Side-chain choices in a minibinder against a Streptomyces STAS domain

The starting design is a 64-residue minibinder that lays two helices against a STAS domain-containing protein from Streptomyces.

Target sequence: MTVNADRCHVEVQDQHEGIRVVVMAGEFDLDNAGPLRAAMDPQAPGVHRYVVDVSEVTFADSITLTILLQATLAREVVLAGPQPPHLAQLLRLTGADRVFAHAPSVAEGRTMVVPPR

Starting binder: SNLTPEEREKAEAFDELMETLKEAAIAEKALRKKEGEETQEAKDIKKLIQALQKKVQKNVEKLV

Modelled complex:
């Protein structure tokens, strides 16, 4: 097992009624963006909403925002769970926190109304 | 083919936002490679990242 395999983890936890739950954990940067890009495919069949559990993200940078923002162009994106300080700061500094819907939990992210953009 | 002027402006802002974020990601990686160095190059990269973040913020305002 390589050390790099443990820097980030992305899991598609389920997909139900057009809602895909994506769990992000660990450190995300330009060198390991592929798994997140695959999970957040804007063309994924049958998906109208991504609920992204961000509670275990320990590092994210501008490539992470690119992937999440590209998904929000095509589908609803809800960032779910308590936001770790580094991610919250990145979102505030860029203003991107105003682009996504936010929910305190995955369960609430599934059911909330997301206003049209 | 017939976007409204508002739809066109938002599409252009989004395209610029995506390009700016990709530039920022490249600069962020370059800075990480130079962390621990107190060179003019490292300082210039930090200034670039700050400028790119301001540009991101400006483009986000066009979307919200």
């Amino acid at each position: 097992m390589t050390v790099n395999a443990d820097r980030c983890h992305v899991e598609v936890q389920d997909q139900h009624e057009g809602i895909r739950v994506v769990v992000m954990a660990g450190e995300f940067d330009l060198d390991n963006a592929g798994p997140l890009r695959a999970a957040m495919d804007p063309q994924a069949p049958g998906v109208h909403r991504y609920v992204v559990d961000v509670s275990e993200v320990t590092f994210a940078d501008s490539i992470t925002l690119t992937i999440l923002l590209q998904a929000t162009l095509a589908r609803e994106v809800v960032l779910a769970g308590p936001q770790p300080p580094h991610l919250a700061q990145l979102l505030r500094l860029t203003g991107a926190d105003r682009v996504f819907a936010h929910a305190p939990s995955v369960a609430e992210g599934r059911t909330m109304v997301v206003p049209p953009r | 083919s017939n976007l409204t002027p508002e739809e066109r402006e938002k599409a252009e802002a989004f395209d610029e936002l995506m390009e700016t974020l990709k530039e920022a990601a490249i600069a962020e990686k370059a800075l990480r490679k130079k962390e621990g160095e107190e060179t003019q190059e490292a300082k210039d990269i930090k200034k670039l990242i700050q400028a790119l973040q301001k540009k991101v913020q400006k483009n986000v305002e066009k979307l919200v």

Every structure and outcome here reflects a computed view of the interface, not a laboratory measurement.

On the binder's first helix, F14, L17, M18 and L21 cover the target helix running from S62 to L73. Binder A25 and E28 meet target S62, while binder K29 and R32 form salt bridges with target D31 and D29. Along the second helix and tail, binder V56, Q57, V60 and V64 follow the target from T94 to V99. Mutations always refer to the binder, and each variant is compared with the reference, the best design so far.

The binder is first altered by E28N, E61K and V64E, and its predicted grip loosens greatly. No reliable bound arrangement emerges, so we must reason from the old contacts. Asparagine may be too short to keep E28's hydrogen bonds to target S62, and V64E puts a charge where valine rested on target R98 and V99.

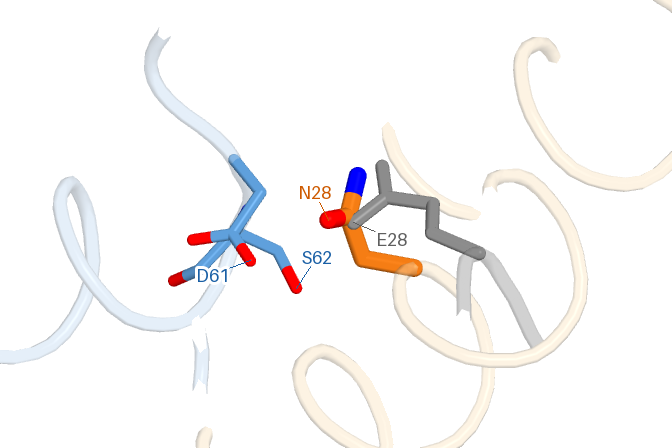
E28N beside target D61 and S62, with the old side chain gray, the new one orange and target residues blue. Each close-up shows one of several predicted models, with close polar atoms joined by dashes; a bond that most other predictions lack is treated as absent in the text.

Per the model, L21S, E28I and R32I probably lower affinity sharply. The binding mode becomes uncertain. Serine offers little of leucine's packing against target S62, L65 and T66, and isoleucine side chains can supply neither the hydrogen bonds to S62 nor the salt bridge to D29.

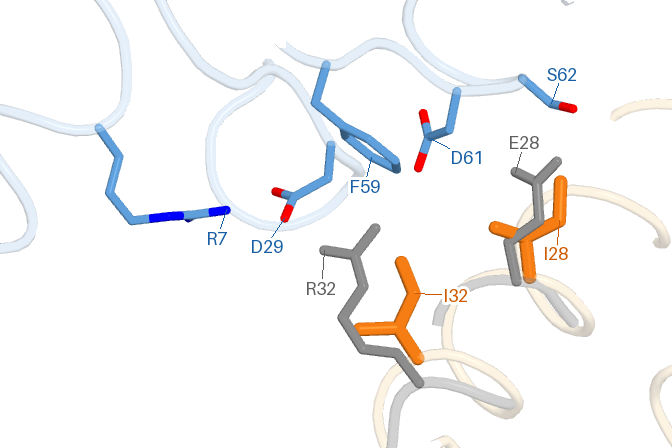
E28I and R32I, laid onto the reference pose, near target D29, F59, D61 and S62.

A25F with E61W yields a much looser predicted binder, with no dependable placement. Alanine sits against target S62 and I63, where a ring may not fit, though tryptophan near target R98 could also contribute.

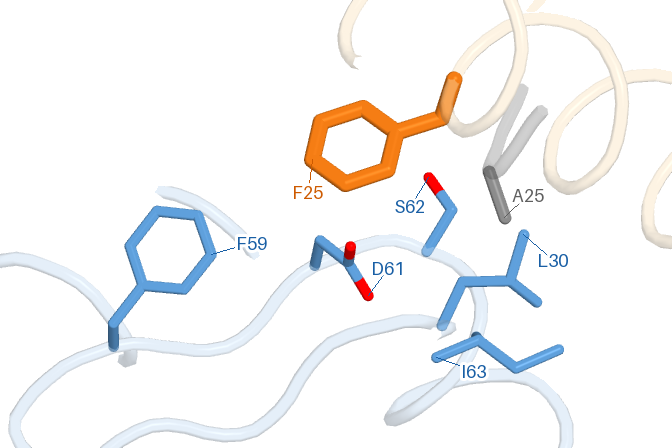
A25F, laid onto the reference pose, near target L30, S62 and I63.

With K29R and Q57R, the modelled grip is far weaker and the pose unresolved. The lysine paired with target D31, and the glutamine lay against target T94. K29R preserves charge, whereas Q57R adds bulk and positive charge near target R92 and R98, a plausible liability.

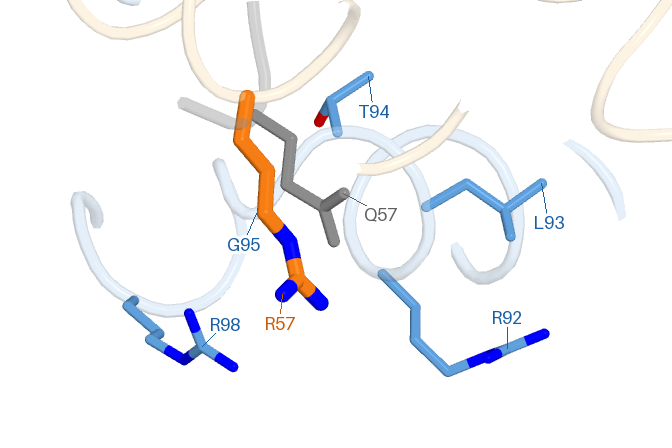
Q57R beside target R92, L93, T94 and R98.

Q57R paired with V60I is also expected to reduce affinity greatly. Valine touched target G95 and V99, and the new contacts cannot be trusted. The recurrence of Q57R casts suspicion on it without isolating it.

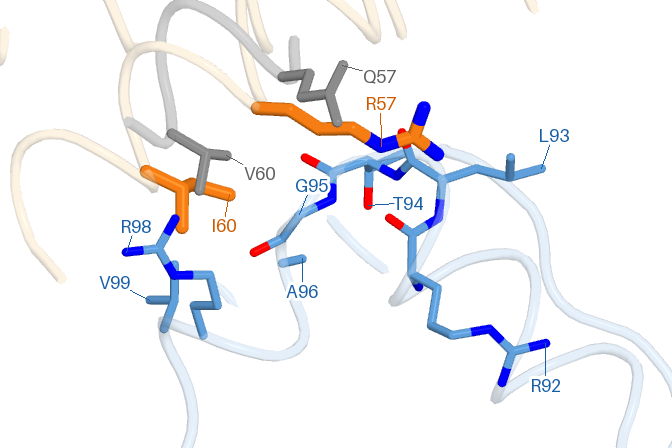
V60I and Q57R, laid onto the reference pose, near target T94, G95, R98 and V99.

L17R and Q57F give a far weaker binder in the prediction, again without a settled pose. A charge replaces the leucine touching hydrophobic target L69, and a rigid ring replaces glutamine at target T94. Either could disturb the fit.

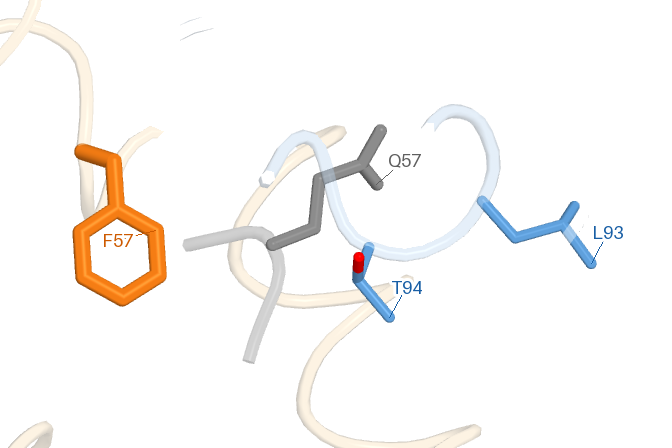
Q57F, laid onto the reference pose, beside target L93 and T94.

Next come I26E and Q53V, and the computed grip slackens severely. The original residues only graze target L30 and L93, respectively, and the variant has no reliable pose, so the contacts do not explain this loss.

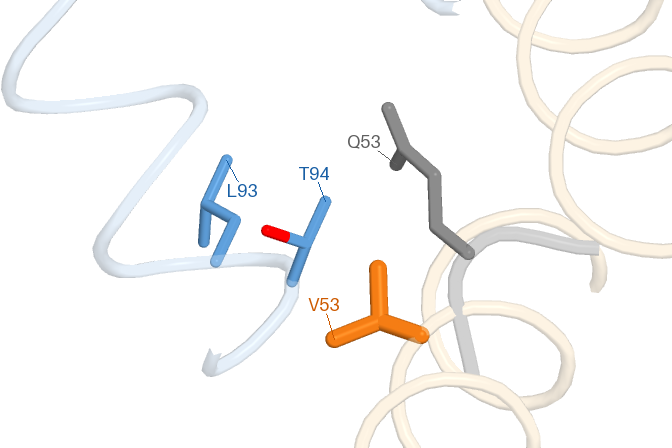
Q53V beside target L93 and T94.

According to the model, K22D, E28Q and V60I probably boost affinity. Binder D22 largely lets go of target T66, while Q28 keeps both hydrogen bonds to target S62. The larger I60 lies against target T94, G95 and A96, where valine met G95 and V99. It may fill that surface better, but the three mutations share the credit. This variant becomes the reference.

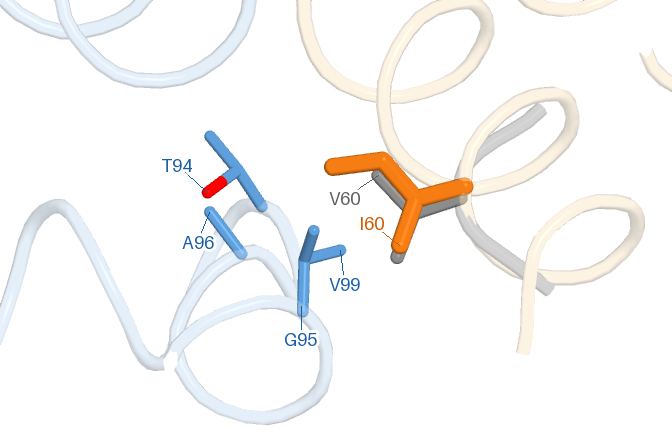
V60I among target T94, G95, A96 and V99.

A24L, V56I and Q57R, applied to this reference, yield a looser predicted binder. L24 now rests on target S62, I56 stays on target T94, and R57 hydrogen-bonds to the backbone of target R92 and L93. Other contacts shift, however, and binder A25, K29 and I60 lose packing against target I63, D31 and T94. New hydrogen bonds apparently need not repay a disturbed fit elsewhere.

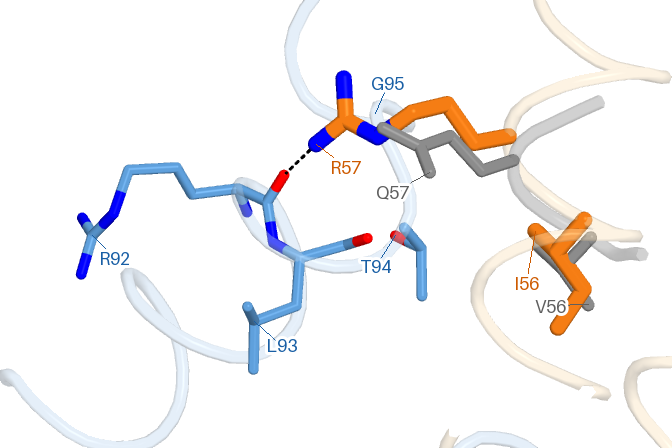
Q57R and V56I beside target R92, L93, T94 and G95.

When the binder takes A25G and I60L, its modelled hold weakens greatly. Glycine scarcely reaches target S62 and I63, and it generally destabilizes helices. Leucine trades target T94 and G95 for L69 and V99, while binder F14 and M18 lose their contact with target L69. Both helices may be seated less well.

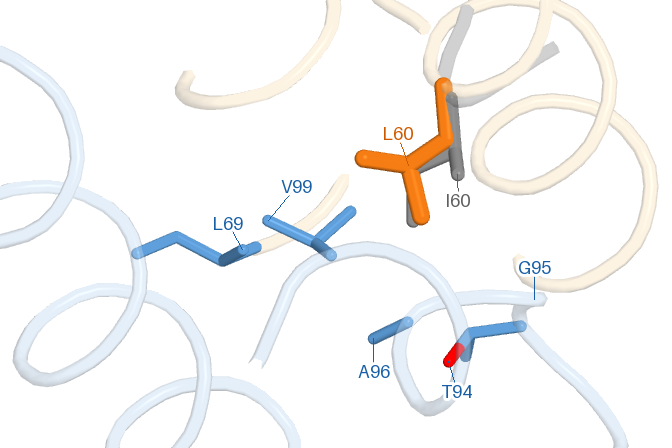
I60L among target L69, T94, G95, A96 and V99.

D22G with Q57K is predicted to cut affinity steeply, leaving no clear pose. The aspartate hardly touched the target, so little direct contact is at stake there. Glycine might soften the helix, but another long cation at binder position 57 seems the likelier cause.

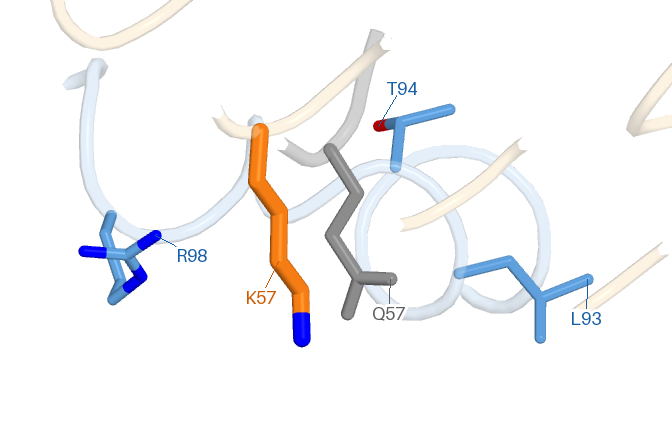
Q57K beside target L93, T94 and R98.

A25W and Q57H produce a much looser computed binder that cannot be placed reliably. Tryptophan probably crowds target S62 and I63, as suspected for phenylalanine, and histidine again brings a ring to target T94.

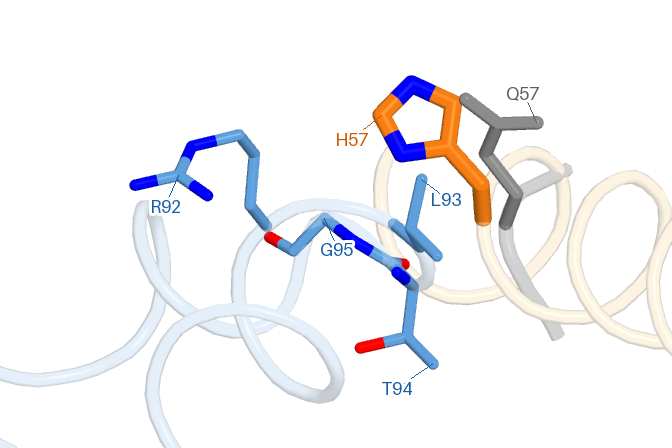
Q57H beside target R92, L93, T94 and G95.

The binder is next altered by Q28E and E61D, and its predicted grip tightens. The restored E28 keeps the hydrogen bonds to target S62 and adds packing there and on target D61, despite their like charges. The binder's own D61 retains glutamate's salt bridge to target R98. Binder R32 gains a bridge to target D61, which may offset the repulsion. Both mutations enter the reference.

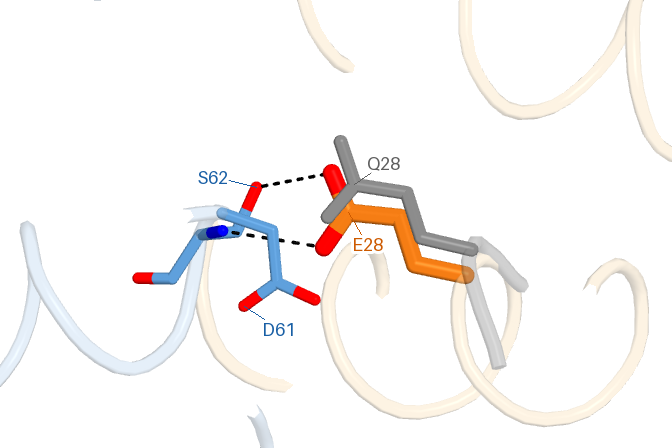
Q28E beside target D61 and S62.

Per the model, E28T, R32K and I60Y probably lower affinity by a wide margin, and the pose is again uncertain. Threonine may fall short of target S62, and lysine may not reproduce arginine's bridges to target D29, D31 and D61. Tyrosine could be too large for isoleucine's place on target G95, A96 and V99.

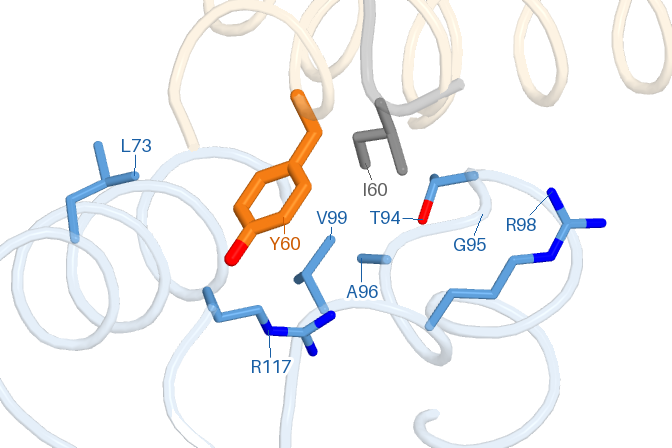
I60Y near target L73, G95, A96 and V99.

R8K, I26K and Q57K yield a far looser predicted binder with no trustworthy placement. Binder R8 had no lasting target contact, and I26 only brushed target L30. Lysine at position 57 is again suspect, although both variants that alter I26 also fare badly.

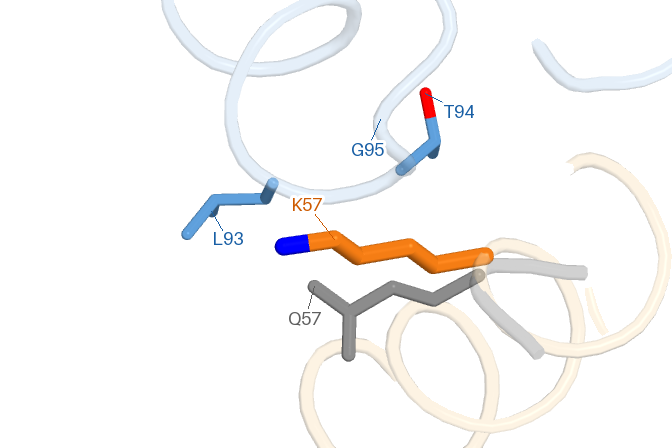
Q57K beside target L93, T94 and G95.

With Q53N and V56S, the computed grip strengthens. N53 rests on target L93, where glutamine made no steady contact. S56 keeps valine's contact with target T94 and adds a hydrogen bond to its backbone. Binder L21 also gains target T94 while losing L65. Short polar side chains seem to suit this helix end, where backbone groups are available as partners. Both mutations are carried forward.

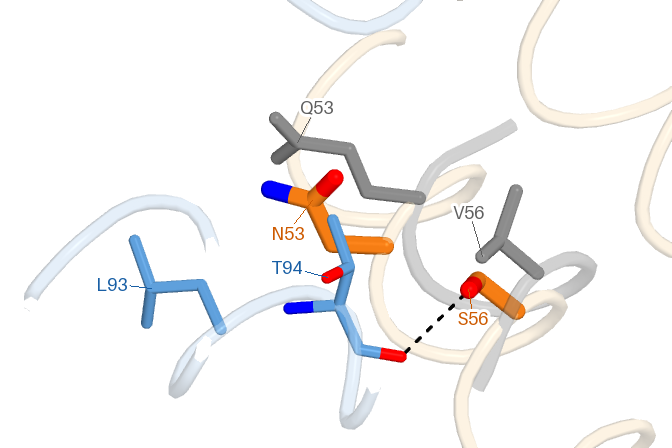
V56S and Q53N beside target L93 and T94.

D22G, N53Q and Q57A probably leave modelled affinity about the same, so the reference stands. Binder position 22 remains marginal, and Q53 touches target L93 and T94. A57 gives up glutamine's packing and its hydrogen bonds to the backbone of target R92 and L93, but its own backbone still bonds to target T94 and R98. This suggests that earlier losses involving position 57 owe more to the side chain added than to the one removed.

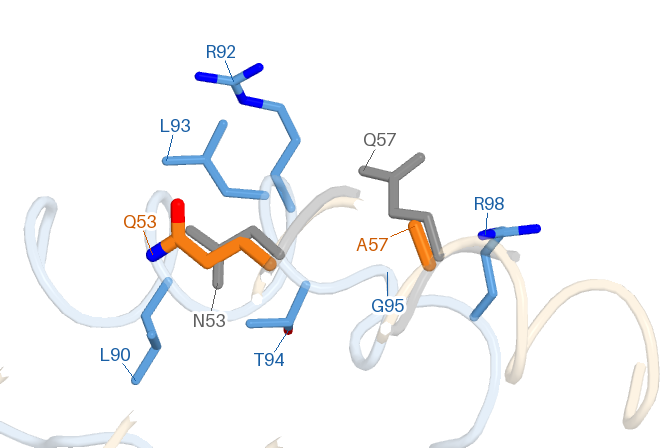
Q57A and N53Q near target R92, L93, T94 and R98.

The best design overall is the variant that introduces Q53N and V56S. It differs from the start by K22D, Q53N, V56S, V60I and E61D, and is predicted to bind far better, with a confidently modelled interface.

Final binder: SNLTPEEREKAEAFDELMETLDEAAIAEKALRKKEGEETQEAKDIKKLIQALNKKSQKNIDKLV

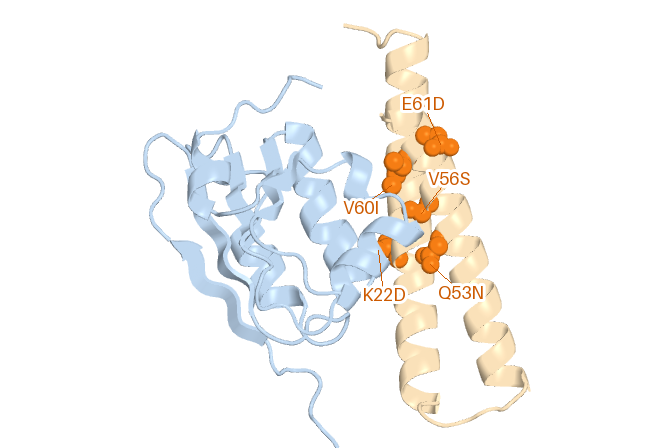
The final complex, with the target pale blue, the binder pale orange and side chains that differ from the start as orange spheres.

On the binder's first helix, the predictions favor hydrophobic F14, M18 and L21 along the target helix, alanine at 25, and glutamate or glutamine at 28 to hydrogen-bond with target S62. Binder K29 and R32 complement the target's acidic D31 and D29. On the second helix, they favor short polar residues at 53 and 56 against target L93 and T94, glutamine or alanine at 57, and isoleucine at 60. An acidic residue at binder position 61 and valine at 64 engage target R98.

Because every variant combines mutations, the warnings are inferences. The predictions argue against rings or glycine at binder position 25, shorter side chains at 28, charges at 26, and leucine or tyrosine at 60. The most often repeated warning is against a long positive or aromatic side chain at 57.